# Designing a minibinder against damage-inducible protein DinB

The target was damage-inducible protein DinB from Alcaligenaceae.

Target sequence: MGSIDMFLRFSGYNRWMNERLYDVCSRLSEDELRLDMKSFFHSIHGTLNHILLADKVWLGRLTEQRFIVHSLDQTLYMDFPLLAQARMQTDLDIEHLVSELNPEDIEVPITYHSISENKQNTTTKGLILLHLFNHQTHHRGQITTMLIQLGYDYGNTDLMAMPSFKP

Starting binder sequence: MPFTFEEFKELFKGMSPEGKKELKKKLVEFLKEEAEKNGDKAFDSFNKEDFIETISDLALYILFVRYLRANGLLD

Predicted starting complex, target first:
Amino acid sequence: MGSIDMFLRFSGYNRWMNERLYDVCSRLSEDELRLDMKSFFHSIHGTLNHILLADKVWLGRLTEQRFIVHSLDQTLYMDFPLLAQARMQTDLDIEHLVSELNPEDIEVPITYHSISENKQNTTTKGLILLHLFNHQTHHRGQITTMLIQLGYDYGNTDLMAMPSFKP
Amino acid sequence: MPFTFEEFKELFKGMSPEGKKELKKKLVEFLKEEAEKNGDKAFDSFNKEDFIETISDLALYILFVRYLRANGLLD
Repeated sequence: MGSIDMFLRFSGYNRWMNERLYDVCSRLSEDELRLDMKSFFHSIHGTLNHILLADKVWLGRLTEQRFIVHSLDQTLYMDFPLLAQARMQTDLDIEHLVSELNPEDIEVPITYHSISENKQNTTTKGLILLHLFNHQTHHRGQITTMLIQLGYDYGNTDLMAMPSFKP
Repeated sequence: MPFTFEEFKELFKGMSPEGKKELKKKLVEFLKEEAEKNGDKAFDSFNKEDFIETISDLALYILFVRYLRANGLLD
């Protein structure tokens, strides 16, 4: 399985998981969504905003359409329906970008200004995509932990449980 | 009893174009009212008609569930 095939599978898993987690989150009250559960971004709502912010920043670097933020903990959308709409559109944008990749694109260098380190860094498109999917999975793990602590079942998260993955 | 996203998609698919448009208008007006209550200005930057045309099924479902809850039609 080549790198592009792996990124295609991750983009599908990302969309599948985000749809399912947002569906579960739609059953939470506003108080539950915003409850400070002492995670790094405090609440489910804060963590969902952070994932979206990070994705938009990285997509901006990949597409040369810079997404300007003032801080890594900036809230993009206070209203959950607006956040959900932006998430769904961003997942479609990620899938589209991956579907357009050629093998040569994986090694293309990208120079960017790291907000957290306040310096210039250089990486590759492939490493950015790897980070984007890994970062989403990391924070979705925080969200699923908060969901179970609130008593909400989020179902099976195994990549092999995704319908399109099964042979 | 939760009204699932899959059930919403089936019901919405079966609605007339006029019914779909009317539901979207009602739910977007509800969103505007909720955003005003919460002081969320993000919605003010959207063109309402463009938002109605482009809103995802999931975002629409989320609005629908919230609308039903606000009107005492869910537990």

All structures and outcomes described here were computed, and none was tested experimentally.

## The contacts around target Asp79 and Pro81

The first candidate was F5Y+A35T+L63D. In the starting binder, Phe5 grazed target Asp23, Ala35 grazed target Asp79, and Leu63 packed against target Pro81. Relative to that design, the substitutions sharply lowered predicted affinity, and no reliable pose emerged. Placing a charged aspartate against a nonpolar proline ring was a plausible cause, although its effect was not isolated.

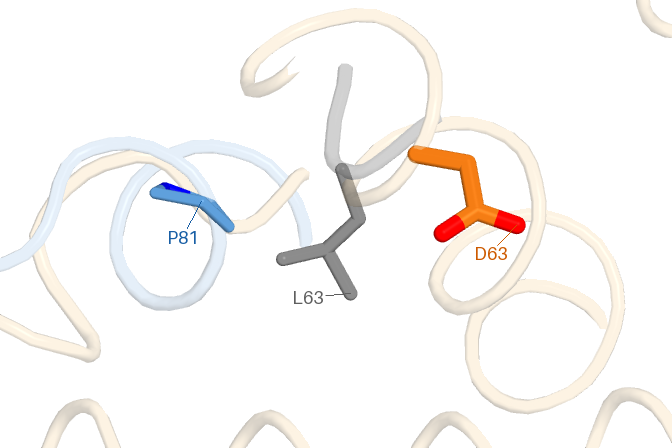
L63D is overlaid on the earlier design's pose near target Pro81, with the old side chain gray, the new one orange and target residues blue. The close-ups each come from a single predicted structure, whose polar contacts are dashed; the text counts only contacts that most of the models share.

Next, A35F alone enlarged the binder alanine at the edge of target Asp79. The prediction was that binding would be compromised. The complex had no dependable pose, so contacts could not explain the loss. Perhaps the ring did not fit among its neighbours in this version of the binder.

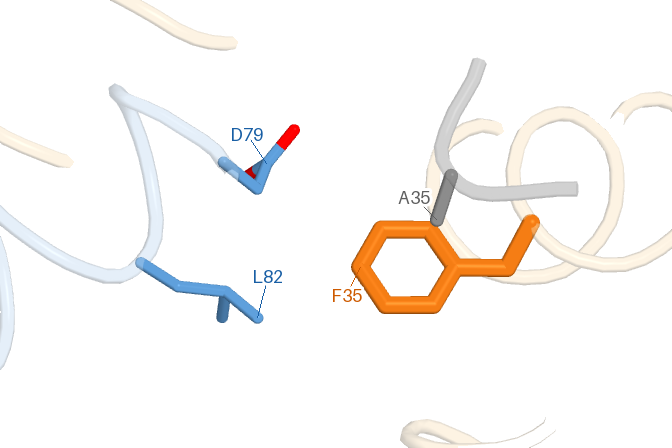
A35F is shown with target Asp79 and Leu82.

In D40E+S56N+L63Q, binder Asp40 had hydrogen-bonded to the backbone of target Met78 and Asp79, Ser56 had hydrogen-bonded to target Gln85 and touched Met88, and Leu63 had rested on target Pro81. The combination was predicted to be highly detrimental to binding, and its placement was uncertain. Longer side chains may have upset the hydrogen-bond geometry, and position 63 had again turned polar. The starting design remained the current lead.

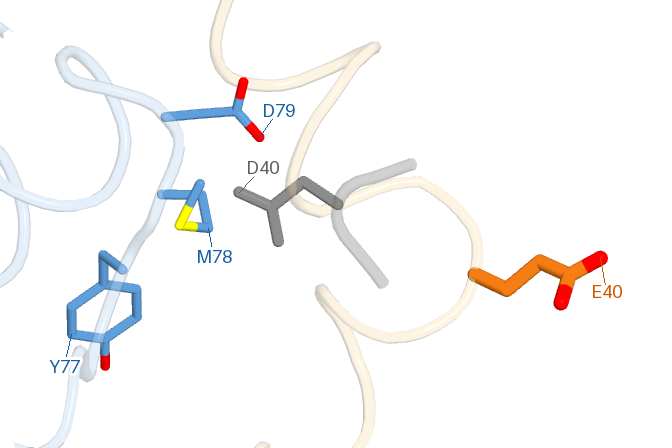
D40E is overlaid on the earlier design's pose beside target Tyr77, Met78 and Asp79.

## The binder's fifth helix and the target's helical face

Y61F+I62V+R66E altered the binder's fifth helix. Tyr61 had skimmed target Asp23 and Ser26, Ile62 had packed on target Ser26, Phe80 and Pro81, and Arg66 had lain against the same Phe80 and Pro81 while forming a salt bridge with target Glu30. Predicted affinity stayed near baseline, and the candidate was not kept.

Binder Phe61 now packed on target Asp23, and Val62 on target Phe80, Pro81 and Ala84. Binder Glu66 still touched target Pro81 but faced the like charge of Glu30. Either the salt bridge mattered little, or new contacts, including those of binder Met1 with target Arg27 and binder Phe5 with target Asp23, offset its loss.

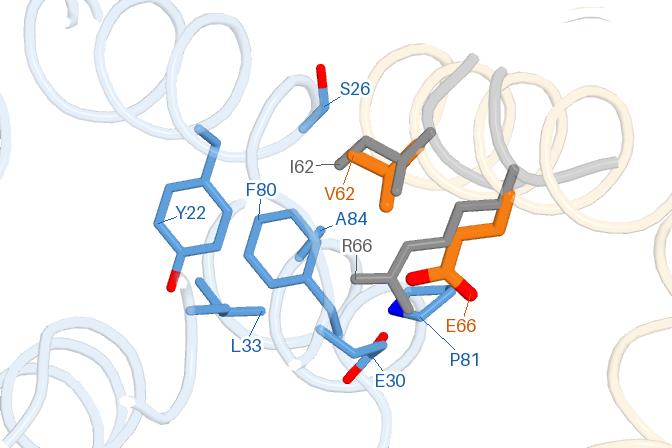
I62V and R66E are shown with target residues including Ser26, Glu30, Phe80, Pro81 and Ala84.

A59L replaced a binder alanine that packed on target Gln85. According to the model, binding would probably be weakened, so the lead was unchanged. No convincing pose was found. Leucine may have been awkward to accommodate at such a close contact, at least in this sequence.

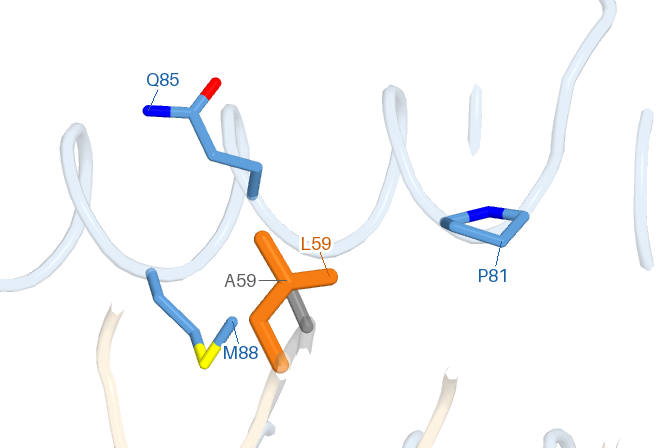
A59L is shown with target Pro81, Gln85 and Met88.

L58M changed the adjacent binder residue, which lay against target Glu19 and Met88. It was predicted to be beneficial for binding, and this candidate became the current lead.

Binder Met58 kept those partners and also reached target Tyr22 and Asp23. Binder Phe5 and Tyr61 settled against target Asp23, the tyrosine with a hydrogen bond, while binder Ile62 drew away from target Ser26. Methionine is unbranched and flexible, which probably let it follow this surface more closely than leucine while remaining nonpolar.

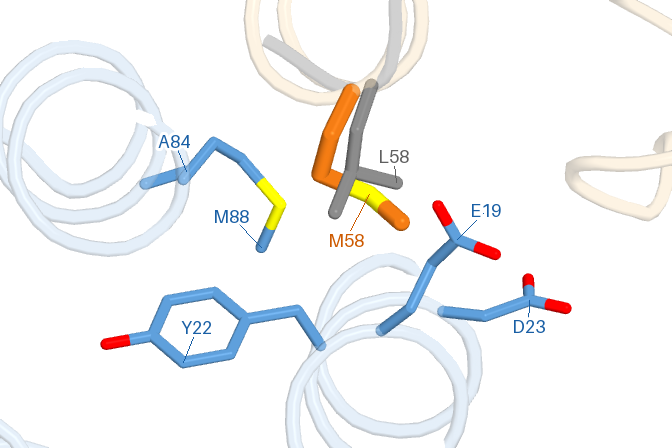
L58M is shown with target Glu19, Tyr22, Asp23, Ala84 and Met88.

The next candidate was T54P+A59L+R69L. The backbone of binder Thr54 had hydrogen-bonded to target Gln85, Ala59 had packed on that glutamine, and Arg69 had only brushed target Ser26, Arg27 and Leu28. Computed affinity held at the level of the current lead, which stayed in place.

Binder Pro54 preserved the backbone bond, Leu59 touched target Pro81 and Gln85, and Leu69 made no lasting contact. Binder Tyr61 traded its hydrogen bond to target Ser26 for one to Arg27. Leucine could therefore be accommodated at position 59, apparently depending on the surrounding sequence.

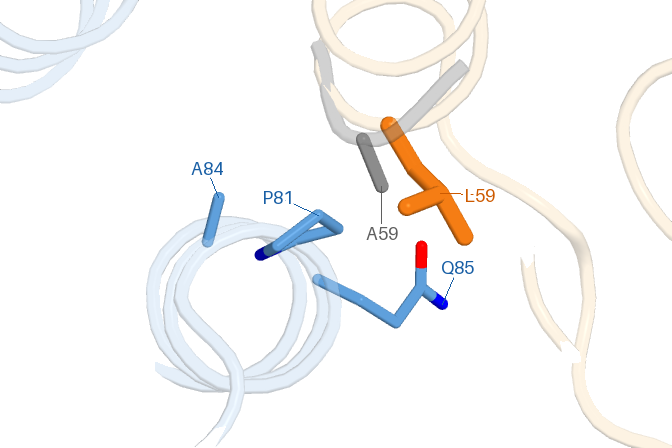
A59L is shown with target Pro81, Ala84 and Gln85.

M58H+A59V+R69H changed binder Met58, which spanned target Glu19, Tyr22, Asp23 and Met88, along with Ala59 beside target Gln85 and Arg69 near target Arg27. Binding was expected to be severely compromised, and the binder could not be placed reliably. A rigid, polar histidine might fit poorly where methionine had lain, and valine is less favourable in helices than alanine, but these effects could not be separated.

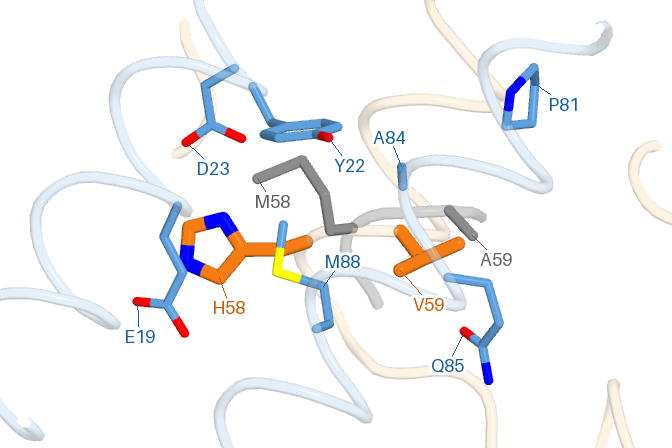
M58H and A59V are shown with target residues including Glu19, Tyr22, Asp23, Gln85 and Met88.

## The surface around target Asp23 and its neighbours

F5Y added a hydroxyl to binder Phe5, which packed on target Glu19 and Asp23 and made a backbone hydrogen bond with the latter. The substitution was predicted to be neutral for binding and was not adopted. Binder Tyr5 retained only the packing on target Asp23. Binder Met1 gained contact with target Arg27, while binder Tyr61 lost its packing on target Asp23. The hydroxyl found no evident partner, which may explain why it added nothing.

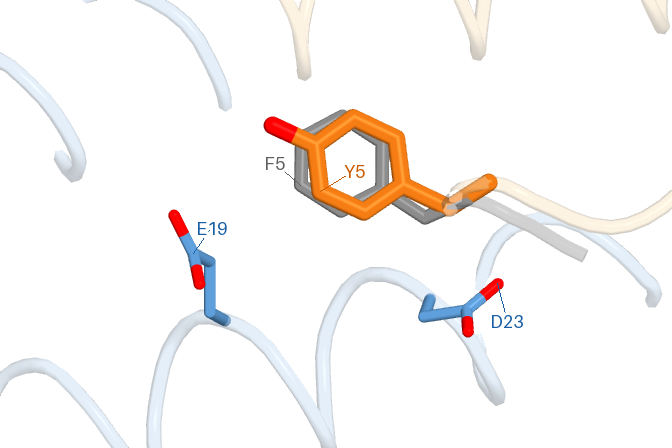
F5Y is shown with target Glu19 and Asp23.

M58N+I62K+R66Q replaced binder Met58 on the patch around target Tyr22, Ile62 on target Phe80 and Pro81, and Arg66, the partner of target Glu30. Against the current lead, predicted affinity fell steeply, with no trustworthy pose. Because an earlier candidate had tolerated losing Arg66, the likelier causes were the polar asparagine and charged lysine at sites that had held nonpolar side chains.

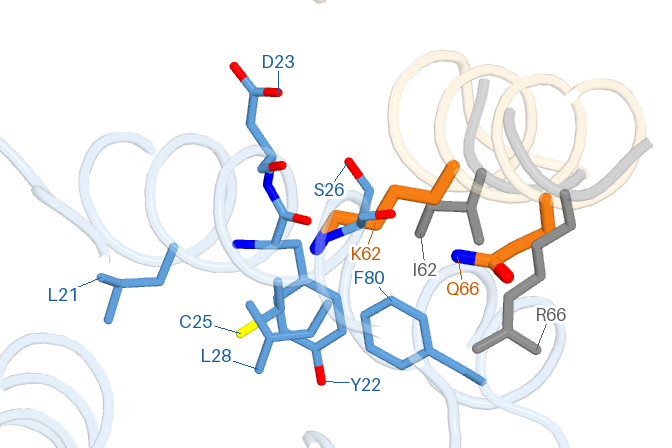
R66Q and I62K are overlaid on the earlier design's pose near target residues including Tyr22, Ser26, Leu28 and Phe80.

In F3L+A35G+A59W, binder Phe3 and Ala35 had made only glancing contact with target Arg27 and Asp79, respectively, while Ala59 had packed on target Gln85. The model suggested that binding would be badly impaired and gave no settled pose. Tryptophan may have exceeded the space at position 59, and glycine may have loosened the binder's second helix.

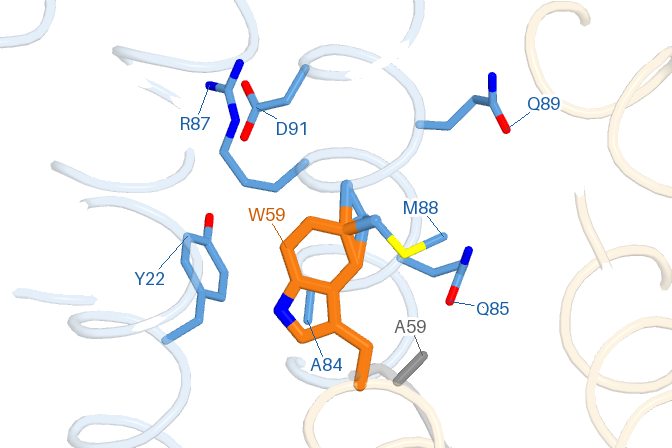
A59W is shown with target residues including Tyr22, Ala84, Gln85 and Met88.

T54N+Y61H+I62V followed. Binder Thr54 had bonded through its backbone to target Gln85, Tyr61 had hydrogen-bonded to target Asp23 and Ser26 while packing on the aspartate, and Ile62 had covered target Phe80 and Pro81. The set was predicted to benefit binding, and it became the current lead.

Binder Asn54 and Val62 kept their predecessors' contacts, and His61 kept the hydrogen bonds without the packing. Binder Arg69 gained a hydrogen bond to the backbone of target Arg27. Smaller side chains at 61 and 62 may have let the helix seat better, but no single substitution could be credited.

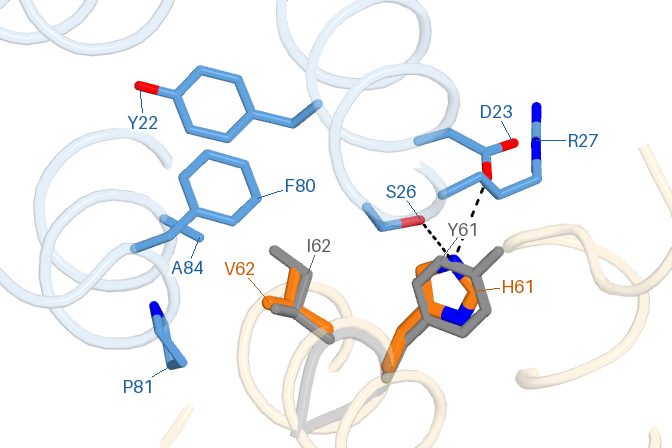
I62V and Y61H are shown with target residues including Asp23, Ser26, Arg27, Phe80 and Pro81.

## The flanks near target Arg27 and Leu82

F3L+F5Y+A35F changed binder Phe3, in faint contact with target Asp23 and Arg27, Phe5, packed on and backbone-bonded to target Asp23, and Ala35, at the margin of target Asp79. Compared with the current lead, it lowered predicted affinity and was dropped.

Binder Tyr5 kept the old contacts, Phe35 packed on target Asp79 and Leu82, and Leu3 had no stable partner. Binder Pro2 gained target Arg27, while binder Leu31 lost target Pro81. These exchanges did not clearly explain the decline.

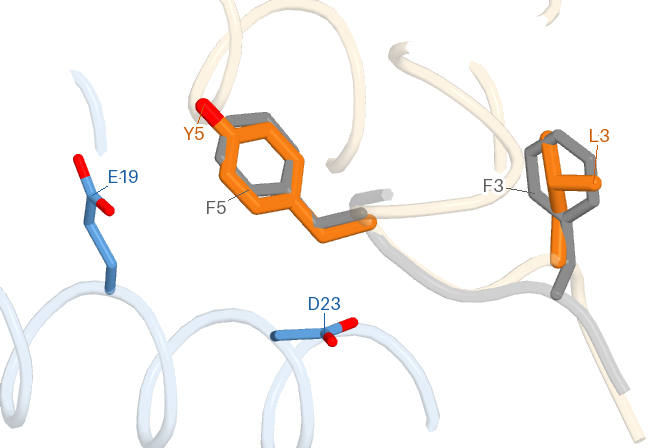
F5Y and F3L are shown with target Glu19 and Asp23.

In L23E+H61E+V65I, binder Leu23 had no regular target contact, His61 had hydrogen-bonded to target Asp23 and Ser26, and Val65 had grazed that serine. Binding was forecast to be greatly compromised, and no credible pose remained. Binder Glu61 would probably repel target Asp23, unlike the tyrosine, phenylalanine and histidine accepted there. A charge at binder position 23 might also have disturbed the fold.

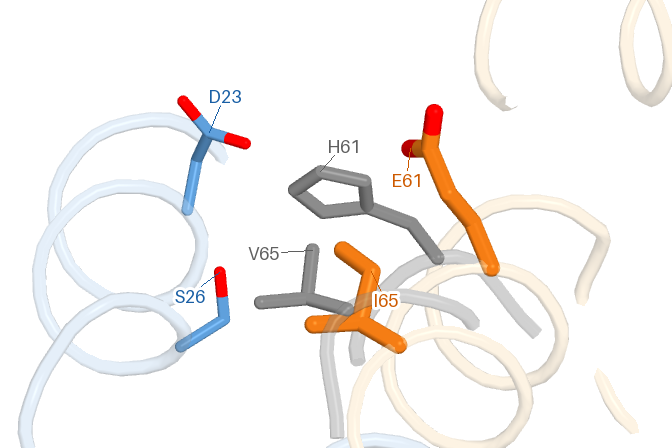
H61E and V65I are shown with target Asp23 and Ser26.

F5Y+A35F+F46I combined substitutions at binder Phe5, on target Asp23, and Ala35, near target Asp79, with one at Phe46, a loop residue packed on target Leu82. It was predicted to be strongly beneficial for binding and became the current lead.

Binder Tyr5 touched target Glu19 as well as Asp23, Phe35 covered target Asp79 and Leu82, and Ile46 stayed on Leu82. Binder Ala59 gained target Ala84, and binder Arg66 left target Phe80 and added a salt bridge with Asp79. Binder Asp40 no longer sat near that like charge, and binder Leu31 left target Leu82.

Earlier, F5Y alone had been predicted neutral and A35F alone harmful. One reading is that the smaller Ile46 made room for Phe35 around target Leu82. However, F46I was never tried alone, and this candidate also retained Phe3, unlike the previous one carrying Tyr5 and Phe35.

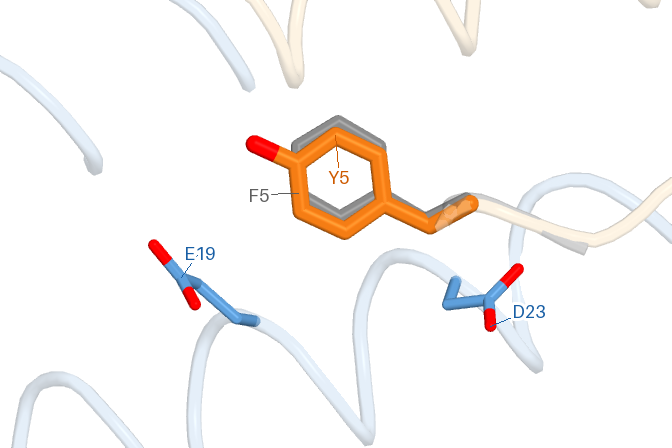
F5Y is shown with target Glu19 and Asp23.

F3L was then tried by itself, replacing a binder ring that only skimmed target Arg27. It reduced predicted affinity relative to the current lead and was rejected. Binder Leu3 made no persistent contact, and binder Arg66 swapped its salt bridge with target Asp79 for packing on Phe80. Phe3 may have helped indirectly, by supporting the binder's shape.

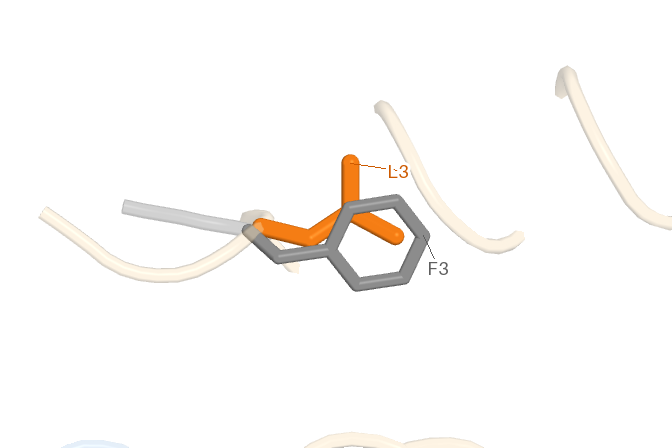
F3L is shown with no target residue close enough to be drawn.

In P2E+F3L+N38R, binder Pro2 had packed on target Arg27, Phe3 had brushed it, and Asn38 had lacked a steady partner. Binding would probably be about unchanged, by the model's estimate, so the lead stood.

Binder Glu2 formed a salt bridge with target Arg27, and binder Arg38 formed one with target Asp79. Binder Leu3 again lacked a partner, and binder Arg66 again lost its bridge to target Asp79. The new charge pairs may have offset the cost of F3L.

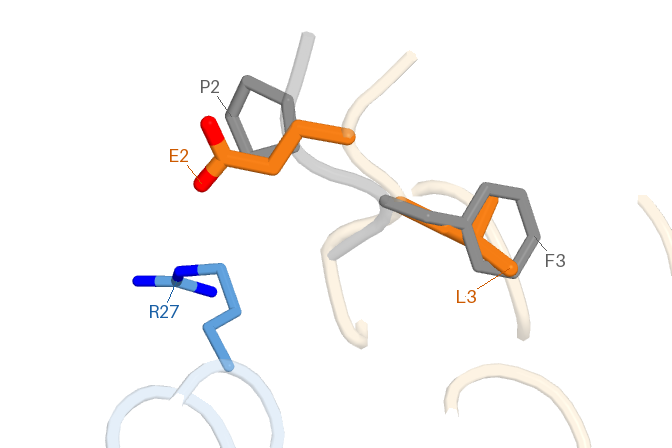
P2E and F3L are shown with target Arg27.

L11I changed a leucine in the binder's first helix that had no consistent target contact. It was predicted to be neutral for binding and was not kept. Binder Ile11 also stayed clear of the target, as might be expected of a conservative exchange away from the interface.

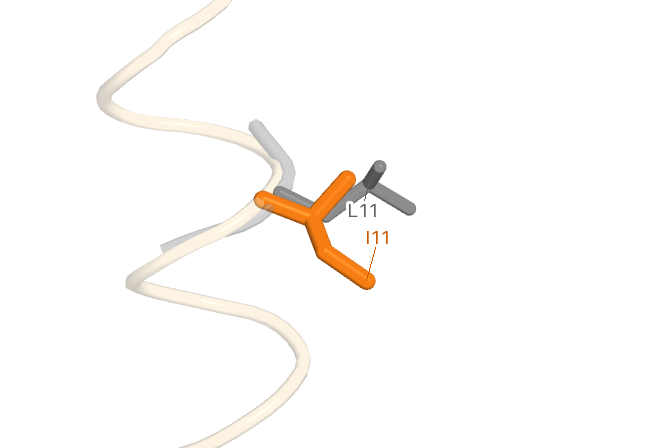
L11I is shown with no target residue near enough to be drawn.

## The interface as a whole

The best design carried F5Y+A35F+F46I+T54N+L58M+Y61H+I62V. It was predicted to bind far better than the starting design, and its interface was modelled with confidence.

Best binder sequence: MPFTYEEFKELFKGMSPEGKKELKKKLVEFLKEEFEKNGDKAFDSINKEDFIENISDMALHVLFVRYLRANGLLD

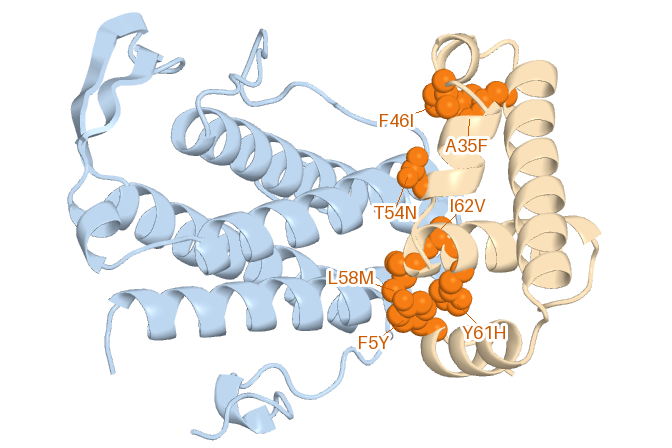
The final complex is shown with the target pale blue, the binder pale orange and the side chains that differ from the start as orange spheres.

The predictions favoured nonpolar packing along the binder's fifth helix: flexible Met58 across target Glu19, Tyr22, Asp23 and Met88, compact Val62 on target Phe80 and Pro81, and Leu63 on target Pro81. Alanine suited binder position 59, beside target Ala84 and Gln85, where leucine was tolerated in only one setting. Around target Leu82, they favoured binder Phe35 in combination with Ile46, alongside the unchanged Phe51.

Polar contacts bordered this core. Binder Ser56 and the backbone at position 54 hydrogen-bonded to target Gln85, and binder His61 to target Asp23 and Ser26. Binder Arg66 paired with target Glu30 and Asp79, although an earlier candidate had managed without it. Near the binder's N-terminus, the predictions favoured keeping Phe3 and accepted either phenylalanine or tyrosine at position 5, against target Asp23.

Candidates fared poorly in the predictions when they put polar or charged side chains at binder positions 58, 62 or 63, an acid at 61, or tryptophan at 59. Each of those substitutions came with others, so they are cautions rather than isolated effects. Enlarging position 35 while leaving Phe46 in place was also disfavoured, which suggests that the side chains sharing target Leu82 are best designed together.